Engineer: What is the target?

Analyst: FlgB, a rod protein of the bacterial flagellar basal body. The site is a largely helical surface, with nonpolar side chains among polar and charged ones.

Engineer: The target sequence is: MALVGLERALDVLVMRAQVLAGNLANASTPGYLRRDVPFYEAMRTALAGQPLSRVPTRLDMTSAVRGDGNNTTPEKELAALTETSLLYRTILQLTEKGLAQLQAAITEGRRV

The starting design, a 77-residue minibinder, is: MSKKDKEFLELIKNILTNEKAQKGLKEKMLSISSEGLEKELKSQGMSEEETEEKIKKISDSNFDLVMKLLKEIVKNS

Backbone model:
């Protein structure tokens, strides 16, 4: 349902943040290839009611590979983490705003 | 919780179809992005103009993602 869908999107964003933090933790690991959670595929999986374990994590084969075989860029990973965090905060506030509108409807019923 | 879920769904549908609601959401998201980023970007040495441009770019990208998310929620309801 609608509120559950927003909550599942929040779960996907937490998962993505964890994957991106893992990329940062391995920014100096030779041969490490960064991973990401493709947001739309992950979101559709979660909204279809599938468990989070079915949400895909993909190797990113498109980023430039350094001389040590690592393709992470700390600035890129931090930027992606920031975007993920701001999106999380937005969706969280949408759930809060929906509750506030329900409460306002109850209060408005007392209008003279 | 069927009544509350229906009210949430109608809010989402209103956002998807109402330009005023979309503008309000976009302005709210810009405010959130500014609160989350302005201090950090300025501490990195960015000018005021560079900071504003980056914040807007991120906010606009996230607005597009939120709109797509809301459409998927309606589709799956």
């Amino acid at each position: 349902m609608a509120l559950v869908g927003l909550e599942r999107a929040l779960d996907v964003l937490v998962m993505r943040a964890q994957v991106l933090a893992g990329n940062l933790a391995n920014a100096s690991t030779p041969g490490y290839l960064r991973r990401d959670v493709p947001f739309y595929e992950a979101m559709r999986t979660a909204l279809a009611g599938q468990p989070l374990s079915r949400v895909p994590t993909r190797l990113d084969m498109t980023s430039a590979v350094r001389g040590d075989g690592n393709n992470t860029t700390p600035e890129k990973e931090l930027a992606a983490l920031t975007e993920t965090s701001l999106l999380y905060r937005t969706i969280l506030q949408l759930t809060e705003k929906g509750l506030a509108q329900l409460q306002a409807a109850i209060t408005e019923g007392r209008r003279v | 919780m069927s009544k509350k879920d229906k009210e949430f769904l109608e809010l989402i549908k209103n956002i998807l179809t109402n330009e005023k609601a979309q503008k309000g959401l976009k302005e709210k998201m810009l405010s959130i992005s500014s609160e989350g980023l302005e201090k950090e970007l300025k501490s990195q040495g960015m000018s005021e103009e560079e900071t504003e441009e980056k914040i807007k770019k991120i906010s606009d990208s996230n607005f597009d993602l939120v709109m797509k998310l809301l459409k998927e929620i309606v589709k799956n309801s």

How does it sit?

Analyst: Binder helix 1 meets the target's N-terminus and T95, helix 2 lies along target L86 to Q93, and helix 3 reaches target F39, M43 and L87. All structures and binding effects here are computed predictions, not experimental findings.

Engineer: The first trial makes L65V and L70R in helix 3. Is that a predicted gain of binding?

Analyst: No, a large loss, and the model cannot place the binder reliably. L65 rests against target F39 and L87, while L70 grazes target L6. Shortening one and charging the other may both disturb nonpolar packing, but their effects can't be separated.

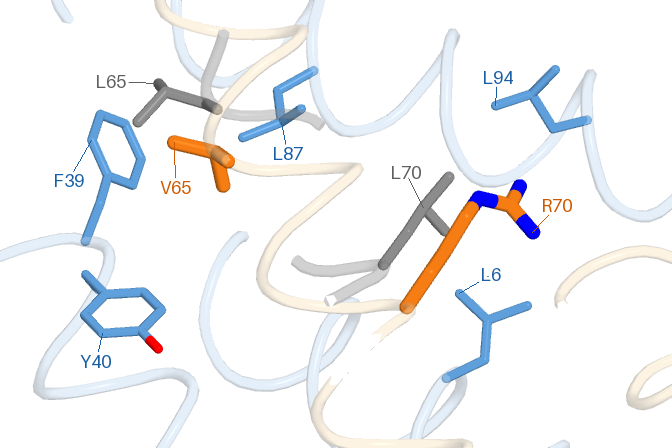
L65V and L70R near target L6, F39 and L87, with old side chains gray, new ones orange and target residues blue. Dashes in these pictures mark polar contacts in a single prediction; the text goes by what most predictions agree on, which may be fewer bonds.

Engineer: Would N62L with L69I, also in helix 3, tighten or loosen the modelled grip?

Analyst: Tighten it, and both carry forward. L62 gives up asparagine's hydrogen bond to the target's E83 backbone and nestles against target E83, L86 and L87. I69 keeps target M43 and I91 and trades A9 for F39. Binder I12, V66 and L70 gain contacts, while I58 and E72 lose some. Better nonpolar fit is a plausible reason, though neither mutation can claim the credit alone.

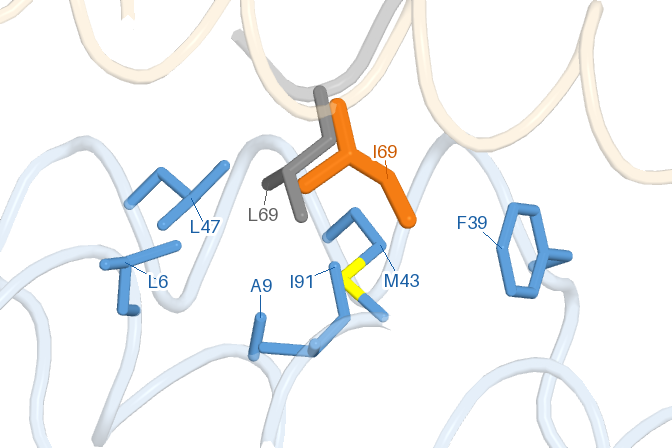
L69I beside target A9, F39, M43 and I91.

Engineer: What's the predicted effect of M29F in helix 2?

Analyst: Negative, and strongly so. M29 lies against target T90, and with phenylalanine no dependable complex emerges. A rigid ring probably cannot fit where flexible methionine does.

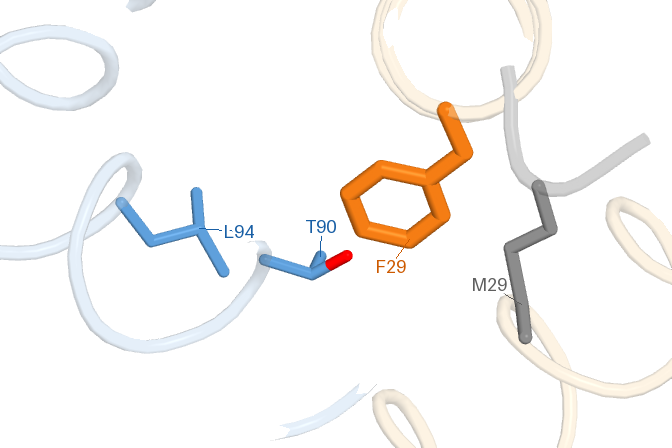
M29F beside target T90 and L94.

Engineer: In the model, do D5E and E7D in helix 1 tighten or loosen the complex?

Analyst: They loosen it. D5 hydrogen bonds to the backbone of target M1, A2 and L3, whereas the longer E5 merely brushes M1. Position 7 skims target L102 either way. The lost bonds are the likelier cause, although the mutations come together.

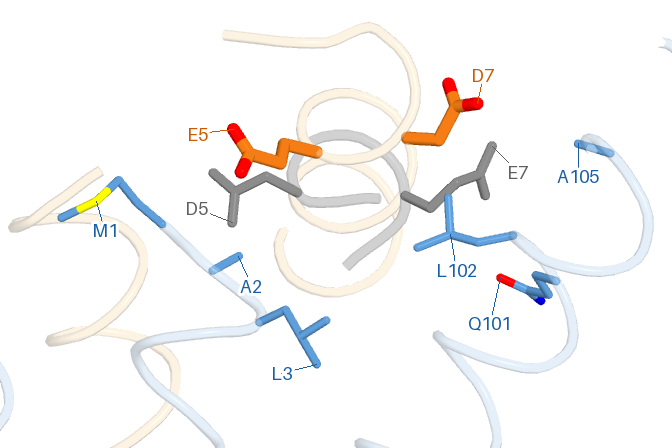
D5E and E7D near target M1, A2, L3 and L102.

Engineer: Is the target expected to be bound less tightly after L37I in helix 2?

Analyst: No, about equally, so L37 stays. Isoleucine has only glancing contact with target T82 and L86, where leucine sits snugly. Elsewhere, binder L11 and A21 gain contacts as K4 and F8 lose some, which may even things out.

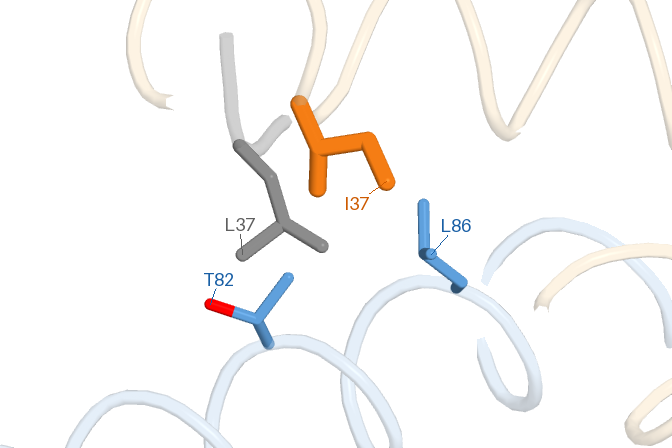
L37I beside target T82 and L86.

Engineer: Does S33N, in the same helix, count as a predicted gain?

Analyst: No, it loses binding. Serine hardly reaches target L86, while asparagine leans on it and hydrogen bonds to target T90. However, binder K4 loses target L3 and L102, and F8 loses T95, even as L11 and A21 gain contacts. The local improvement may come at the cost of helix 1's seating.

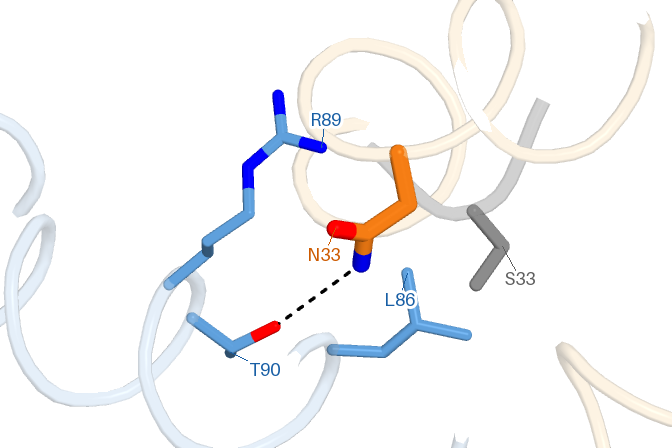
S33N near target L86, R89 and T90, with the old binder laid onto the new pose.

Engineer: Would K4N with D5E tighten or loosen the predicted hold?

Analyst: Loosen it. N4 keeps target L102 but loses lysine's contact with L3. E5 lies against target M1, again without aspartate's backbone hydrogen bonds. D5E is never tried alone, but both pairings suggest that the same charge with a longer reach is a poor substitute.

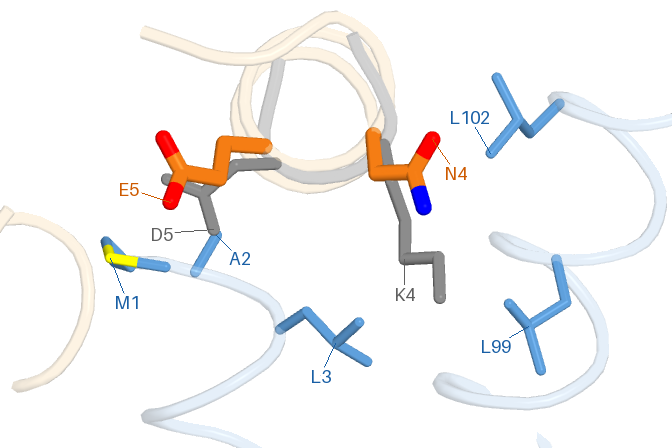
K4N and D5E near target M1, A2, L3 and L102.

Engineer: What's the computed effect of D5Y?

Analyst: Sharply negative, with no trustworthy placement of the binder. Tyrosine removes the compact carboxylate that bonds to the target's first residues and adds a bulky ring. That fits the idea that this spot needs a short hydrogen-bond acceptor.

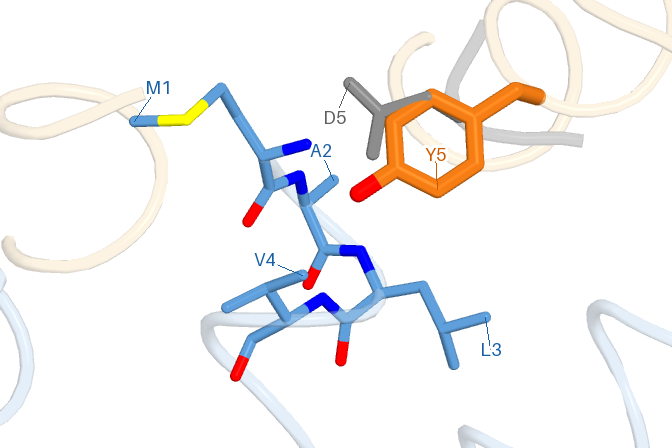
D5Y near target M1, A2, L3 and V4, with the variant laid onto the earlier design's pose.

Engineer: Does L9V, in helix 1, tighten or loosen the modelled complex?

Analyst: It loosens it. Leucine covers target A2, and valine scarcely reaches it. Alanine is so small that the binder presumably has to supply the length, and valine also suits helices less well.

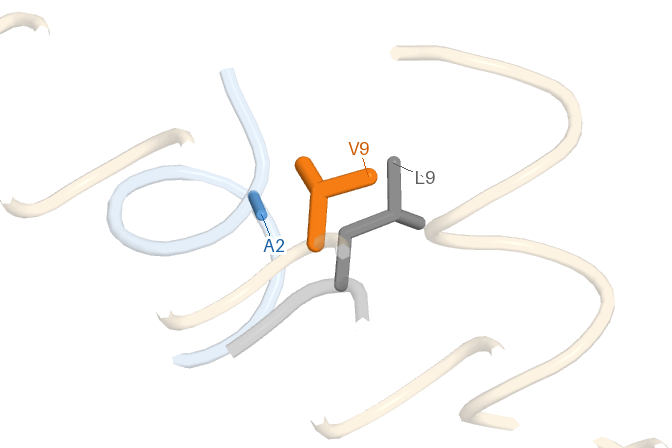
L9V beside target A2.

Engineer: Is the target predicted to be held less tightly after L62Y?

Analyst: Yes, less tightly than by the best design so far. Tyrosine keeps target E83 and L86 and adds a hydrogen bond to the E83 backbone, but loses L87. Leucine's fit against that nonpolar patch appears to be worth more than the bond.

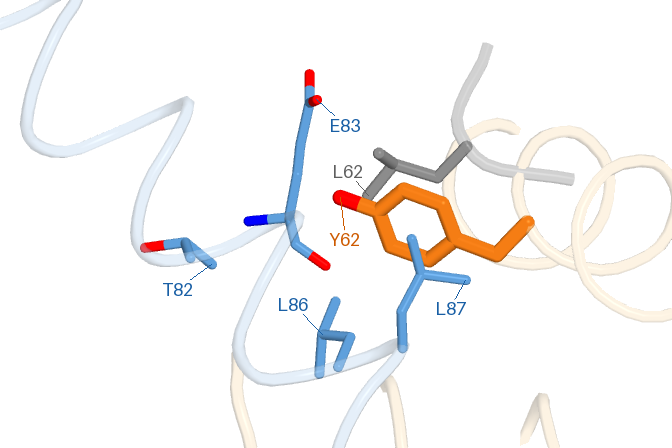
L62Y beside target E83, L86 and L87.

Engineer: Should F8Y, in helix 1, be considered a gain of binding in the model?

Analyst: Yes, a large one, and it carries forward. The ring stays against target L3, L6, T95 and L99, and the new hydroxyl allows a hydrogen bond to the T95 backbone. Contacts with target A2 and G98 go, as does binder K4's with L102. The likely advantage is a polar anchor added while the main nonpolar packing survives.

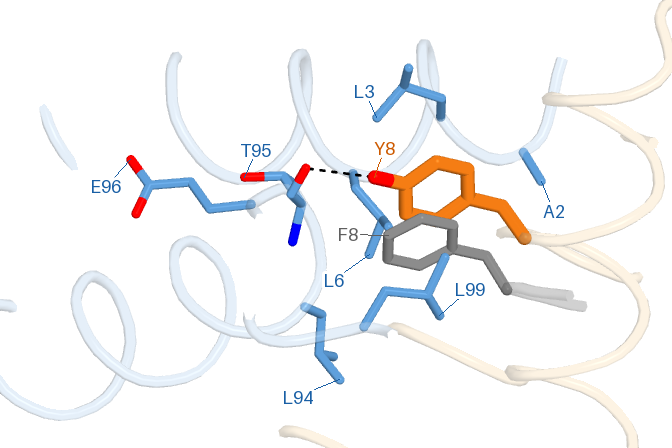
F8Y among target L3, L6, T95 and L99.

Engineer: Would A21L, in helix 2, tighten or loosen the expected grip?

Analyst: Loosen it. Both side chains meet target I106, and binder K20 now does too. Over on helix 3, though, binder K68 loses its hydrogen bond and packing with target Y40. The extra bulk may shift how the whole binder sits.

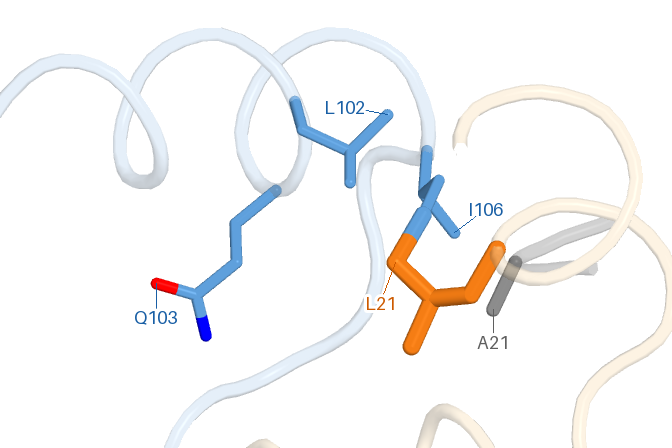
A21L near target L102, Q103 and I106.

Engineer: What does I32V in helix 2 do to predicted binding?

Analyst: Negative, by a wide margin. Isoleucine spans target L86 and R89, while valine retains only R89. It is just one carbon smaller, but that carbon seems necessary to cover L86.

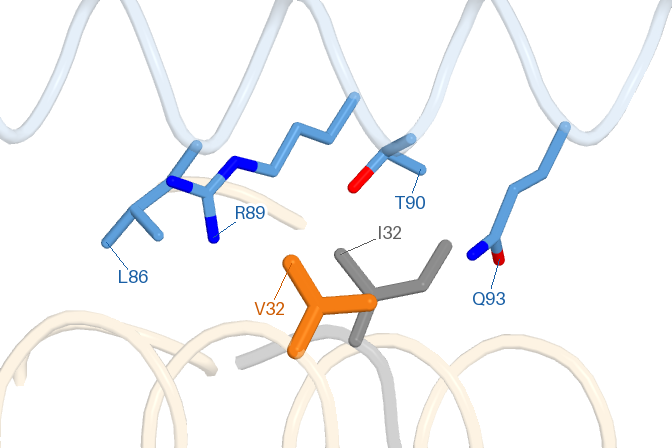
I32V beside target L86 and R89.

Engineer: And does I32V together with S33N tighten or loosen the computed complex?

Analyst: It loosens it greatly. V32 makes a backbone hydrogen bond with target R89 and touches Q93, but again lacks L86, which N33 now contacts. Binder L37 loses target T82, while L11 and L25 reach target L102 and K28 bonds to Q101. Each mutation is unfavorable alone, and these new contacts don't rescue the pair.

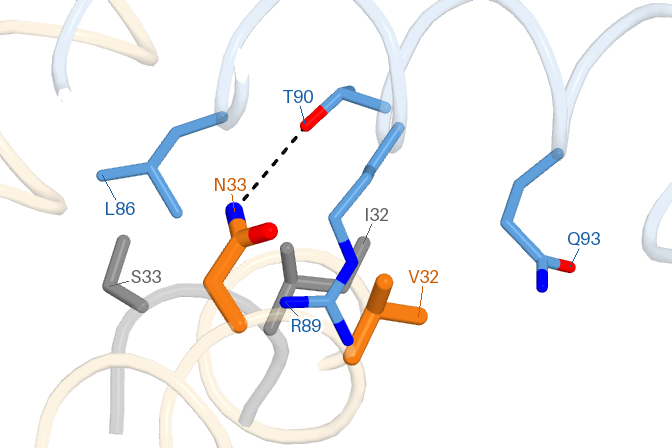
I32V and S33N near target L86, R89, T90 and Q93.

Engineer: Will the target be bound less tightly in the model after K28F, in helix 2?

Analyst: No, about as tightly, and K28 is kept. Lysine and phenylalanine both lie against target Q93. A ring probably has little to gain next to this polar side chain.

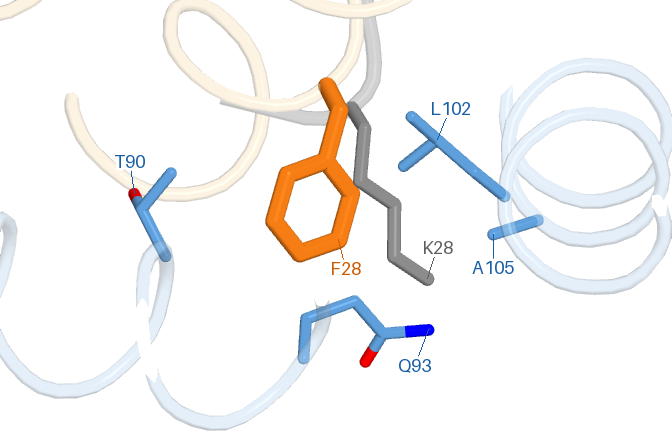
K28F near target T90, Q93 and L102.

Engineer: Is K28F combined with K68R, in helix 3, a predicted gain?

Analyst: No, it is roughly neutral, and neither carries forward. F28 again meets target Q93. R68 stays against target Y40 without lysine's hydrogen bond. Binder D5 also loses its bond to target M1, and E72 its contact with target R44. The Y40 bond therefore looks dispensable, so its loss alone is unlikely to explain A21L.

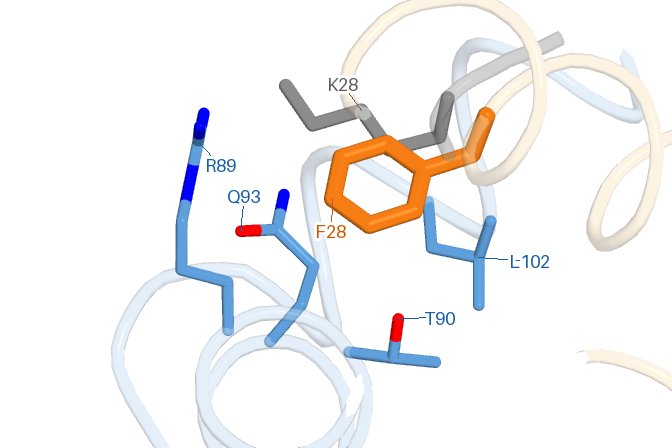
K28F near target R89, T90, Q93 and L102.

Engineer: Would G24A, in helix 2, tighten or loosen the modelled grip?

Analyst: Neither, likely, so glycine stays. It lightly touches target I106, and alanine just as lightly touches L102. The added methyl seems to bury too little surface to matter.

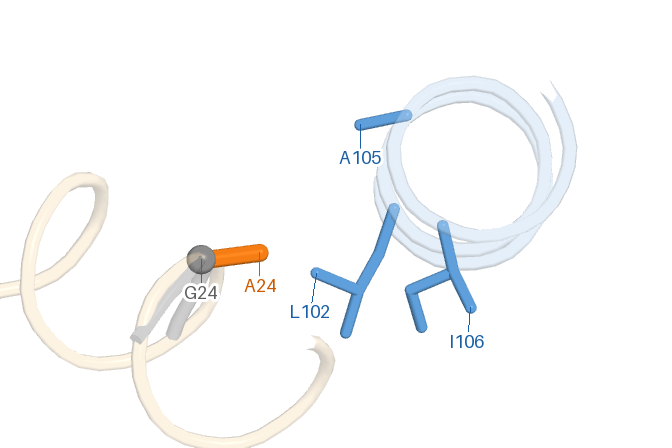
G24A near target L102, A105 and I106.

Engineer: What's the predicted effect of L62R with L65I?

Analyst: Strongly negative. R62 still contacts target E83, L86 and L87, but brings a charge next to those leucines. I65 keeps target F39 and L87 and loses Y40. Hydrogen bonds from binder D5 to target M1 and from K68 to Y40 also go. Burying charge or branching position 65 closer to the backbone could be responsible, and this trial can't distinguish them.

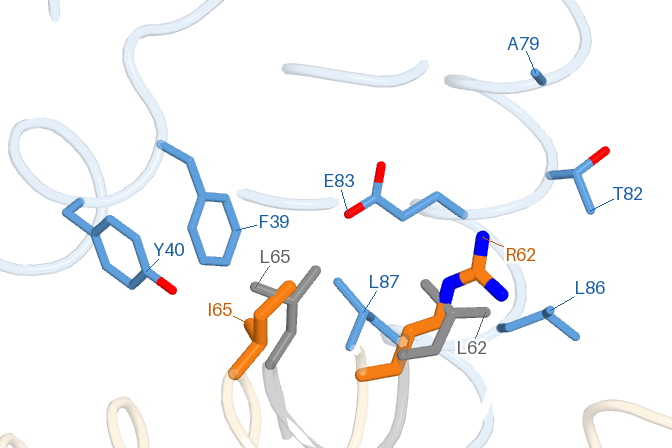
L62R and L65I near target F39, Y40, E83, L86 and L87.

Engineer: Which design comes out best overall?

Analyst: The one carrying F8Y, N62L and L69I. It is predicted to bind far better than the start, with a confidently modelled interface. Its sequence is: MSKKDKEYLELIKNILTNEKAQKGLKEKMLSISSEGLEKELKSQGMSEEETEEKIKKISDSLFDLVMKILKEIVKNS

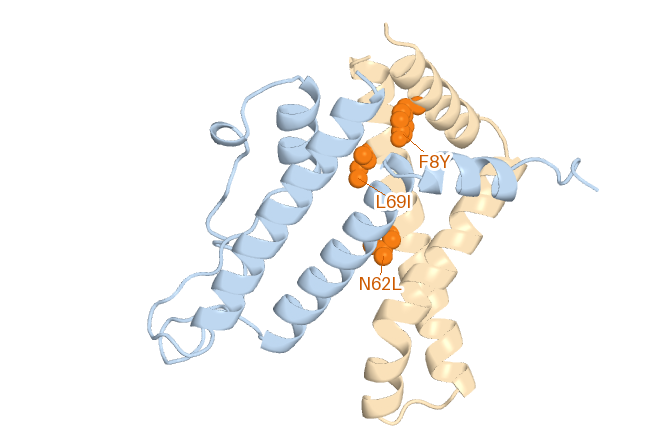
The whole final complex, with the target pale blue, the binder pale orange and the side chains that differ from the start as orange spheres.

Engineer: So what does this target want from a binder?

Analyst: The predictions favor closely fitted nonpolar side chains and well-placed hydrogen bonds to the target's backbone. In helix 1, that means a short aspartate at 5 for the target's N-terminus, tyrosine at 8 for target L3, L6, T95 and L99, and leucine at 9 to reach target A2.

In helix 2, they favor flexible methionine at 29 against target T90, isoleucine at 32 across target L86 and R89, and small residues at 21 and 33. In helix 3, they favor leucines at 62 and 65 around target L87 and isoleucine at 69 against target F39 and M43, though the evidence for 65 and 69 comes only from paired mutations. Positions 24, 28, 37 and 68 tolerate the substitutions tried.

The predictions argue against rings at 5, 29 or 62, against shortening 9 or 32, and, less certainly, against new charges beside the target's leucines. An added hydrogen bond appears to help only when the main packing around it and across the interface is preserved.